# Designing a minibinder against a probable nicotinate-nucleotide adenylyltransferase

The starting design is a 65-residue, three-helix minibinder that rests its first and third helices against a probable nicotinate-nucleotide adenylyltransferase from Alphaproteobacteria. Every structure and binding effect described here is a computational prediction, with nothing measured.

Target sequence, possibly one domain of the protein: MRVGLLGGSFNPPHEGHLHVADTARNALGLHKVVWLVSPQNPLKGTVETAPQADRISAVRRLARPPVNAVTGIEADLGSPYTVDTLAWLRRRWPSVRFFWLMGSDNLMGLTRWRRWRDLPRLVEVAVAPRPGSSVRGRLAPGGRLLARSGRARFLEAPFNMASSTKLRERAKARL

Starting binder: MKNKYFTEEQLDAMDKLAKEYQAGKITAEEFVKKLKKKAKKFLKESGNEGAILNYFYLVKDLFLP

This is the structural model for those sequences.
Amino acid sequence: MRVGLLGGSFNPPHEGHLHVADTARNALGLHKVVWLVSPQNPLKGTVETAPQADRISAVRRLARPPVNAVTGIEADLGSPYTVDTLAWLRRRWPSVRFFWLMGSDNLMGLTRWRRWRDLPRLVEVAVAPRPGSSVRGRLAPGGRLLARSGRARFLEAPFNMASSTKLRERAKARL
Amino acid sequence: MKNKYFTEEQLDAMDKLAKEYQAGKITAEEFVKKLKKKAKKFLKESGNEGAILNYFYLVKDLFLP
């Protein structure tokens, strides 16, 4: 069974997230895409994040069953780090082929993840191209590690201009 | 805050039903019925409805077509 994992705050979820999920599902023959809605994060006083339950509900309205599953399970695991969630999922269901789904813009920040070098060891990775970051992301240290790992695929897909980053960046950009 | 909302035994019990379904030992209807019964039992034991329900829906949605 082939399963995509799409992590994010989804604050709000939008058509760009759905496009990444659908592109990866079709390219990789995924049976399911699991939307991992991040825990409630009280950090960063200039950024307001909706309650996790509201973000889960919004994702469920956008990403419909049966191909999409939505979970807040990361909040229940006692670790804030994505690599610990992935290790846990792999231990629970070792017969499932998990694919971590991410945009090329997220490659620029991959080296800031705790134990980020373990990502391609834990799961396969699918990178969806994002405007202005496809080449730059592949050349970044995170992108280079993924490319050399033999466990990452750099997908070809039409870019989607809408993103949660654009919707949330107004507080940081106006400092 | 590891394991604060469920036990490995509770999760293993629900995973076993998914494995039985994938092996063709039970039908999709039997899988959902038995999974609901396990989740209801664990909700009474743990008192943490959110974590048990999160895992119940994850297992159900992941393994059903």

Helix 3 lays Y55, L58, L62 and F63 over a largely hydrophobic patch formed by the target's M1, V3, T71, I73, W88 and W93. Near one end of this helix, binder N54 hydrogen-bonds to target D76, and near the other, D61 and L64 make backbone hydrogen bonds with target K32. Helix 1 presents E8, D12 and D15 to target R92, with E8 also reaching R91 and L11 lying against W88 and R92.

Each trial is compared with the parent sequence, meaning the best design up to that point.

## Trial 1: L11M+Q22K+P65N

Predicted affinity rises with L11M+Q22K+P65N, and this becomes the parent sequence. In helix 1, binder L11 touches target W88 and R92 and makes a backbone hydrogen bond with the latter, whereas methionine keeps only the packing against R92. Binder position 22, in the same helix, has no lasting contact as either residue, and the terminal position 65 only grazes target K32 and P66 before and after.

The binder's Y5 and F6 also leave target D76, and its E8 loses the salt bridge to R92. These contacts do not explain the gain, and this trial alone cannot assign it to any one mutation.

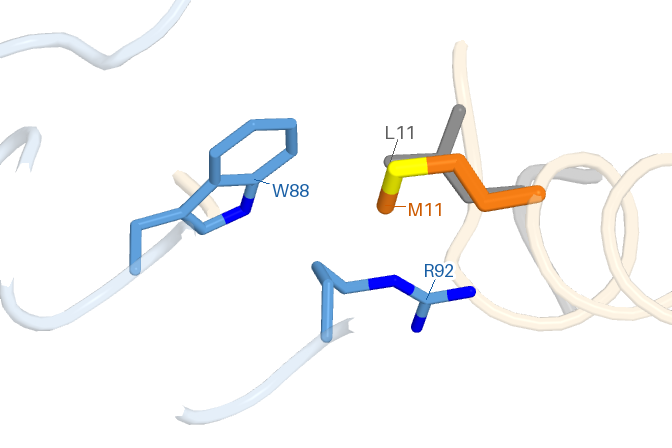
L11M beside target W88 and R92, with the old side chain in gray, the new one in orange and target residues in blue. These views use one predicted model apiece and draw its polar contacts as dashes; the discussion ignores those that don't recur across predictions.

## Trial 2: N54R

With N54R the modelled interface improves, and the mutation is carried forward. The asparagine in binder helix 3 lies against target G72 and I73 and hydrogen-bonds to D76. Arginine keeps those neighbours, rests against D76 as well and forms a salt bridge with it. The likely benefit is a positive charge paired with the carboxylate, on a chain long enough to cover the adjacent surface.

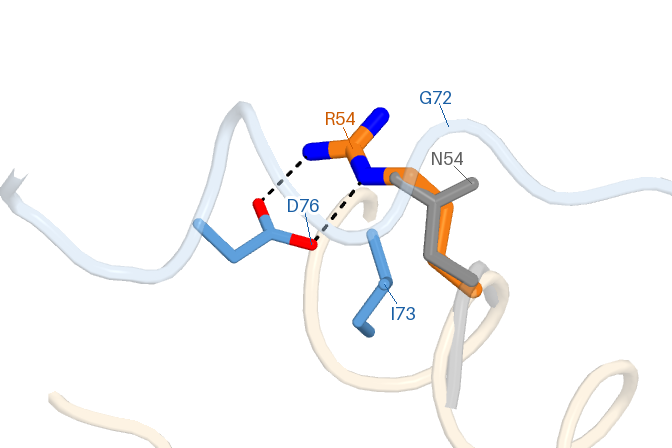
N54R with target G72, I73 and D76.

## Trial 3: L58Y

L58Y makes predicted affinity fall sharply, so the parent sequence stays. Binder L58 sits midway along helix 3, nestled among target T71, I73 and W93. The tyrosine variant has no reliable docked structure from which to read new contacts. A rigid ring with a polar tip may simply not fit a space that suits leucine.

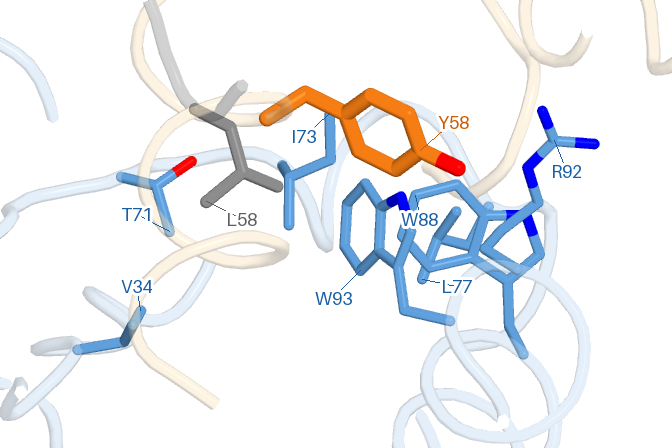
L58Y overlaid on the parent's pose, with target V34, T71, I73, L77, W88, R92 and W93.

## Trial 4: N48H

After N48H, predicted binding is greatly reduced, and the mutation is dropped. Neither residue at this binder loop position holds a contact with the target. Elsewhere, binder F6 gains target I73 and D76, M11 gains W88, and Y55 loses a hydrogen bond that it makes to R92 in the parent. These shifts do not clearly account for the loss. One possibility is that asparagine helps shape the loop leading into helix 3.

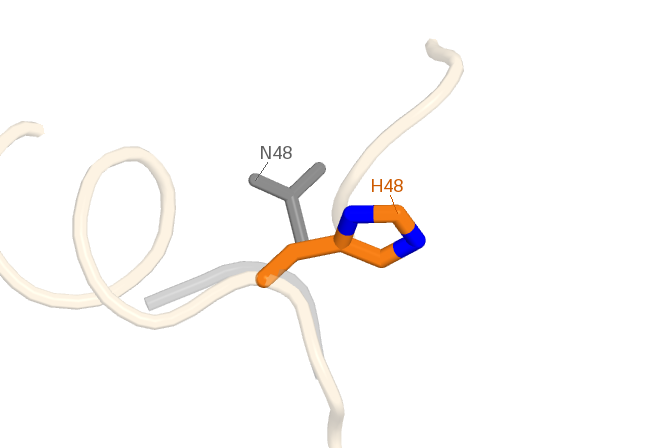
N48H, with no target residue near enough to be shown.

## Trial 5: E30Q

E30Q leaves predicted binding essentially unchanged and is not kept. The position lies in binder helix 2, and neither glutamate nor glutamine engages the target. Removing a charge away from the interface appears to matter little here.

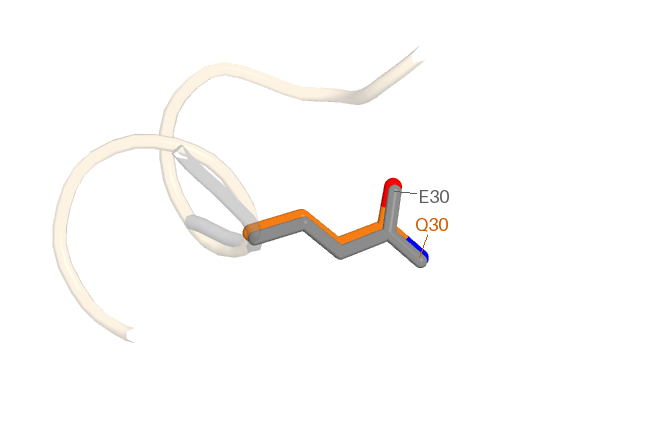
E30Q, with no target residue within drawing range.

## Trial 6: Y55R

The mutation Y55R causes the modelled interface to deteriorate badly and is set aside. Binder Y55, in helix 3, lies against target I73, W88 and W93 and hydrogen-bonds to R92. Arginine retains only I73. Binder M11 picks up W93 and a backbone hydrogen bond with R92, and L58 reaches W88, but this does not compensate. The probable cost is the loss of a broad ring against the tryptophans, perhaps compounded by a positive charge near target R92.

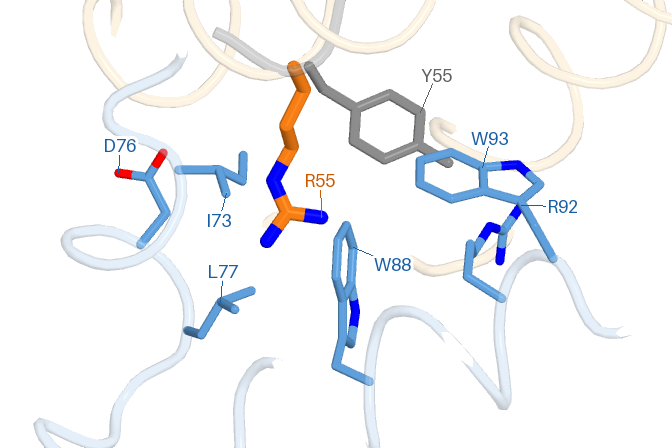
Y55R among target I73, D76, L77, W88, R92 and W93.

## Trial 7: R54K+L58A+L62V

For R54K+L58A+L62V, predicted affinity falls steeply, and none of the mutations is retained. All lie in binder helix 3, where R54 pairs with target D76, L58 meets T71, I73 and W93, and L62 covers M1, V3 and W93. The variant cannot be placed on the target with confidence. Shrinking both leucines plausibly leaves the hydrophobic patch underfilled, and lysine may not reproduce arginine's contacts, but the effects cannot be separated.

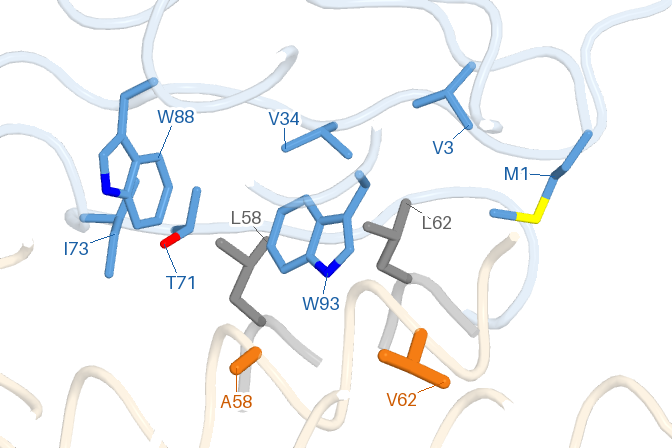
L58A and L62V overlaid on the parent's pose, with target M1, V3, V34, T71, I73, W88 and W93.

## Trial 8: K22R

Predicted binding is about the same with K22R, so lysine remains. In the current parent this helix 1 residue just brushes target M1, and arginine does likewise. Exchanging one long, positive side chain for another at the rim seems to offer the target nothing new.

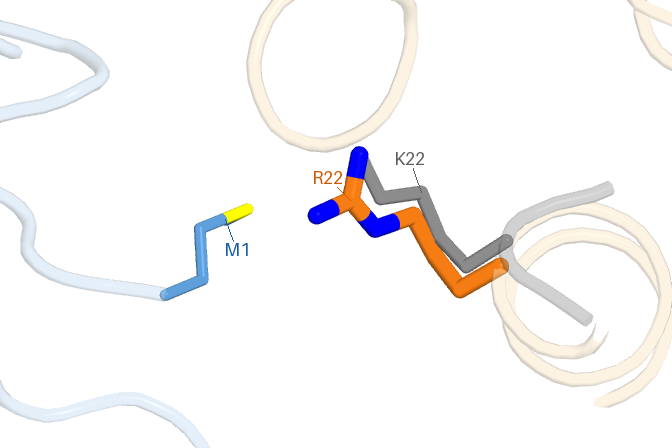
K22R near target M1.

## Trial 9: D15F

D15F brings a large fall in predicted affinity and is discarded. Binder D15, in helix 1, forms a salt bridge with target R92 and both touches and hydrogen-bonds to W93. Phenylalanine still touches W93 but can make neither polar interaction. Binder R54 also loses target I73, and Y55 loses its hydrogen bond to R92. Hydrophobic contact alone seems a poor substitute for the aspartate's bonds.

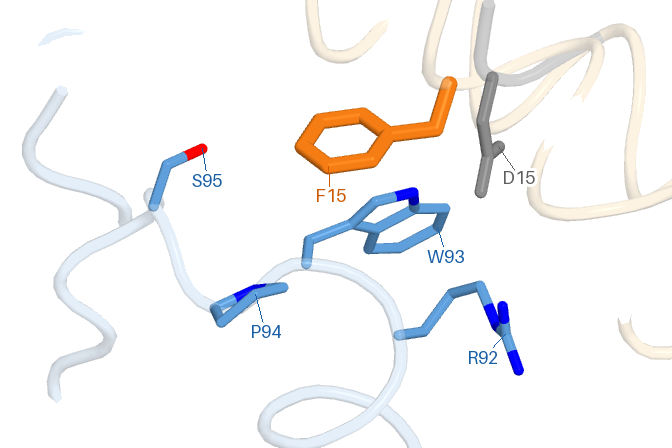
D15F with target R92, W93, P94 and S95.

## Trial 10: Y55I

With Y55I, predicted binding is severely reduced, and tyrosine stays. The parent's ring spans target I73, W88 and W93, while the isoleucine variant yields no dependable pose. Isoleucine is hydrophobic but shorter and branched near the backbone, which suggests that binder position 55 needs the reach and flat face of the ring.

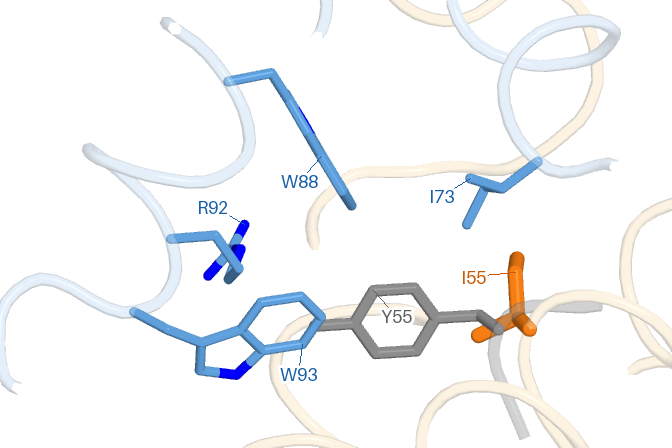
Y55I with target I73, W88, R92 and W93.

## Trial 11: D15E

The modelled interface deteriorates markedly with D15E, which is not adopted. Glutamate preserves the salt bridge to target R92 and the contact with W93, but loses the hydrogen bond to W93. Nearby, binder R54 loses I73, Y55 its bond to R92, and F63 its contact with V96, while F6 gains I73 and D76 and L58 gains W88.

Charge alone is therefore not enough. Both replacements of binder D15 give up the W93 hydrogen bond, so aspartate's shorter length probably positions its carboxylate to serve R92 and W93 together.

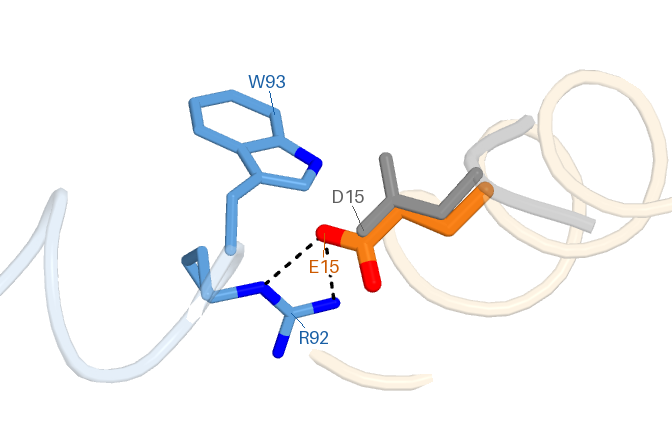
D15E with target R92 and W93.

## Trial 12: L58R

L58R sends predicted affinity far down, leaving the parent sequence in place. Leucine's contacts with target T71, I73 and W93 give way to a complex too uncertain to interpret. Burying a long, charged side chain there is likely to be costly. Together with the tyrosine result, this points to a compact, nonpolar residue at binder position 58.

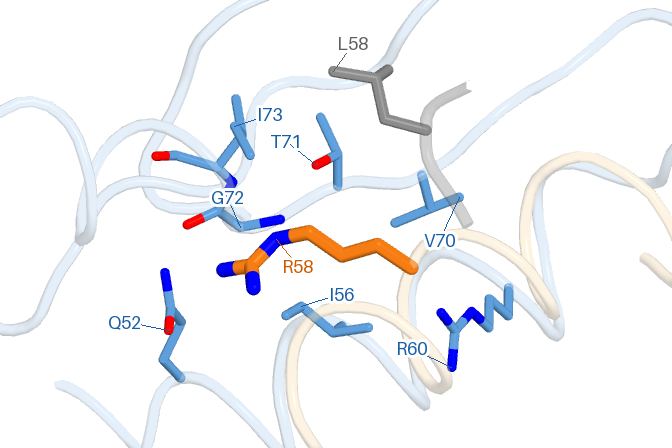
L58R overlaid on the parent's pose, with target Q52, I56, R60, V70, T71, G72 and I73.

## Trial 13: R54V

Under R54V, predicted binding is much reduced, and arginine is retained. No trustworthy pose emerges for the variant. Valine can make neither arginine's salt bridge nor asparagine's hydrogen bond with target D76, so that carboxylate may be left without a partner. Valine is also less favorable in a helix, which could add to the loss.

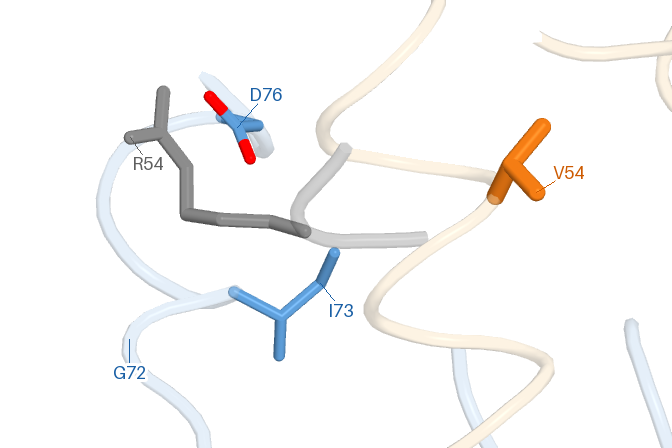
R54V overlaid on the parent's pose, with target G72, I73 and D76.

## Trial 14: D12W

Predicted affinity falls with D12W, though less steeply than with the mutations at position 15, and the parent stands. Binder D12, in helix 1, forms a salt bridge with target R92, which tryptophan only skims. Binder L58 gains target W88, and Y55 loses its hydrogen bond to R92. An indole can stack against arginine, but here it apparently does not replace the charge pair.

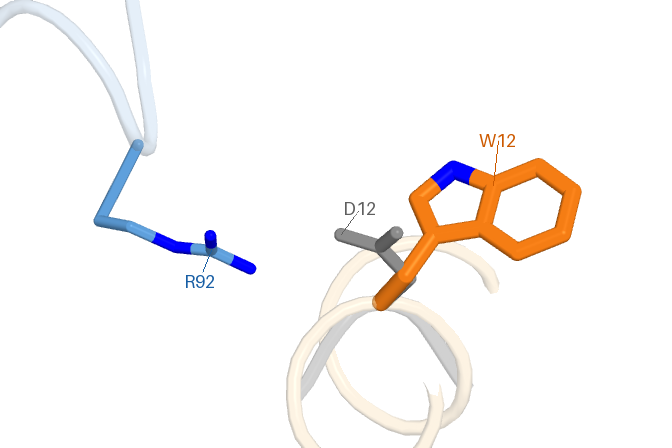
D12W beside target R92.

## Trial 15: Y55A

Y55A makes the modelled interface deteriorate drastically and is not carried forward. The variant has no convincing placement on the target. A methyl group cannot span target I73, W88 and W93 as tyrosine does, so it presumably leaves a gap. Charged, branched and small replacements have now all fared poorly at binder position 55, consistent with a need for the aromatic ring.

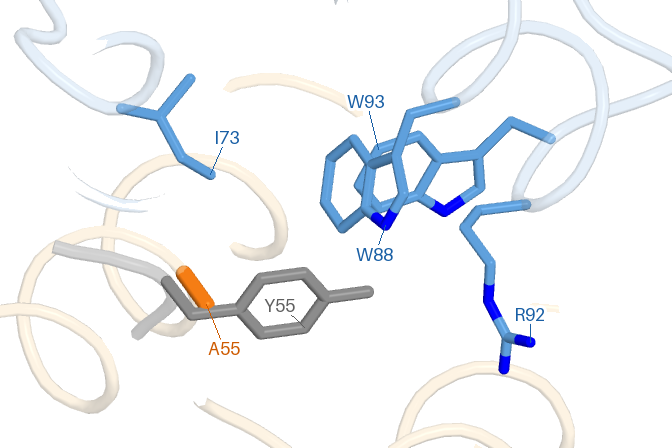
Y55A with target I73, W88, R92 and W93.

## Trial 16: M11L

M11L restores the starting residue, and predicted binding is reduced, so methionine stays. Both residues lie against target R92, and leucine adds a backbone hydrogen bond with it. Binder F6 gains target D76 and W88, while Y55 loses its bond to R92.

The contacts give no clear reason, although methionine's flexible chain may settle more easily alongside the arginine. Because this reversal isolates position 11, it suggests that L11M contributed to the gain in trial 1.

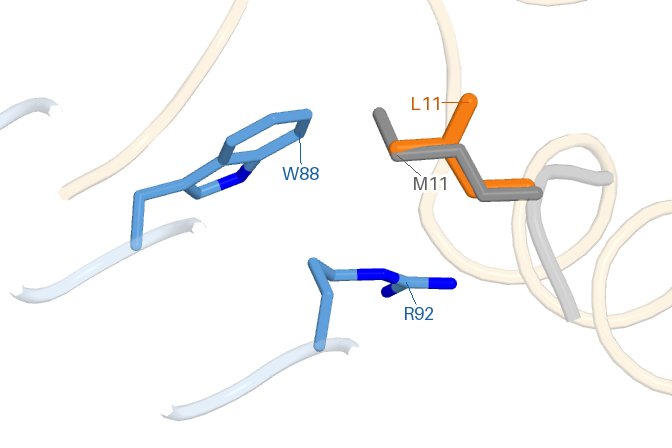
M11L with target W88 and R92.

## Trial 17: I52D

With I52D, predicted affinity rises, and the variant becomes the parent sequence. Position 52 lies in the binder loop before helix 3 and makes no sustained target contact as either residue. The changes appear at the binder's N-terminus: its M1 now touches target S79 and makes a backbone hydrogen bond with R91, and its K4 forms a backbone-to-backbone hydrogen bond with D76.

Binder A51 leaves target D76, and Y55 loses its bond to R92, so that bond is evidently dispensable. The benefit seems indirect, perhaps because aspartate stabilizes the start of helix 3 or alters the loop so that the N-terminus can settle onto the target.

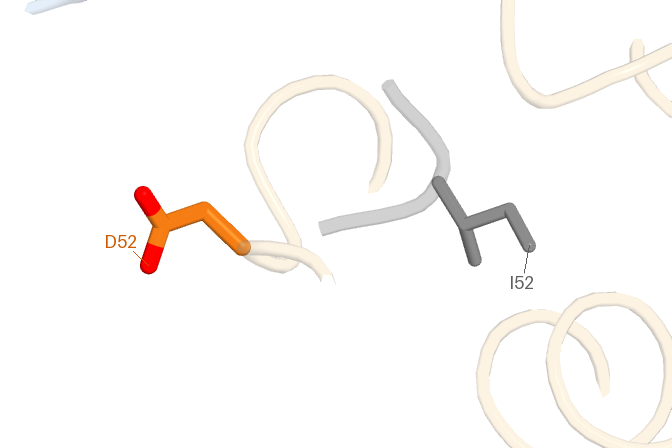
I52D with the earlier binder overlaid on the variant's pose and no target residue close enough to draw.

## The design with L11M+Q22K+I52D+N54R+P65N

This is the best design overall. Its predicted binding is greatly improved over the start, and its interface is modelled with confidence.

Final binder: MKNKYFTEEQMDAMDKLAKEYKAGKITAEEFVKKLKKKAKKFLKESGNEGADLRYFYLVKDLFLN

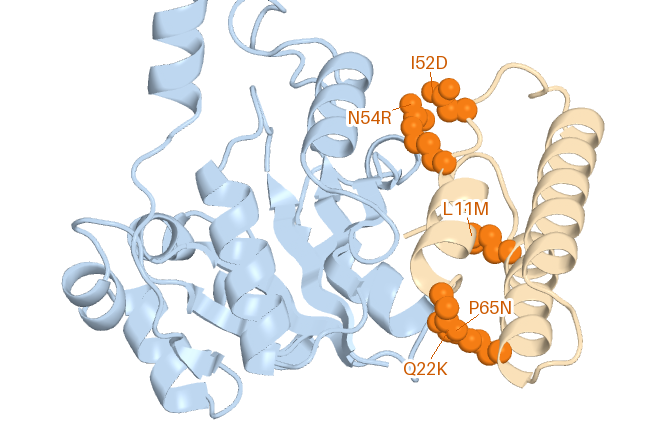
The whole final complex, with the target in pale blue, the binder in pale orange and side chains that differ from the start as orange spheres.

## What the predictions favor

The predictions favor a closely fitted hydrophobic face on helix 3 over target I73, W88 and W93. That means tyrosine at binder position 55 and leucine at 58. Binder V59, L62 and F63 extend this face across target W93 toward M1, V3 and V96, though none was tested alone.

Around that core, the target's charges call for specific partners. Target D76 is best served by arginine at binder position 54. Target R92 favors aspartates at 12 and 15, with D15 also bonding to W93, and methionine alongside at 11. Aspartate at 52 is favored without a direct contact, and comes with an N-terminus that lies against target L77, S79, D84 and W88.

The changes to avoid are arginine or a smaller aliphatic residue at 55, a bulky or charged residue at 58, valine at 54, aromatics in place of the helix 1 aspartates, and even glutamate at 15. Conservative swaps at 22 and 30 make little predicted difference, but the loop mutations at 48 and 52 show that residues outside the interface can still strongly influence the model.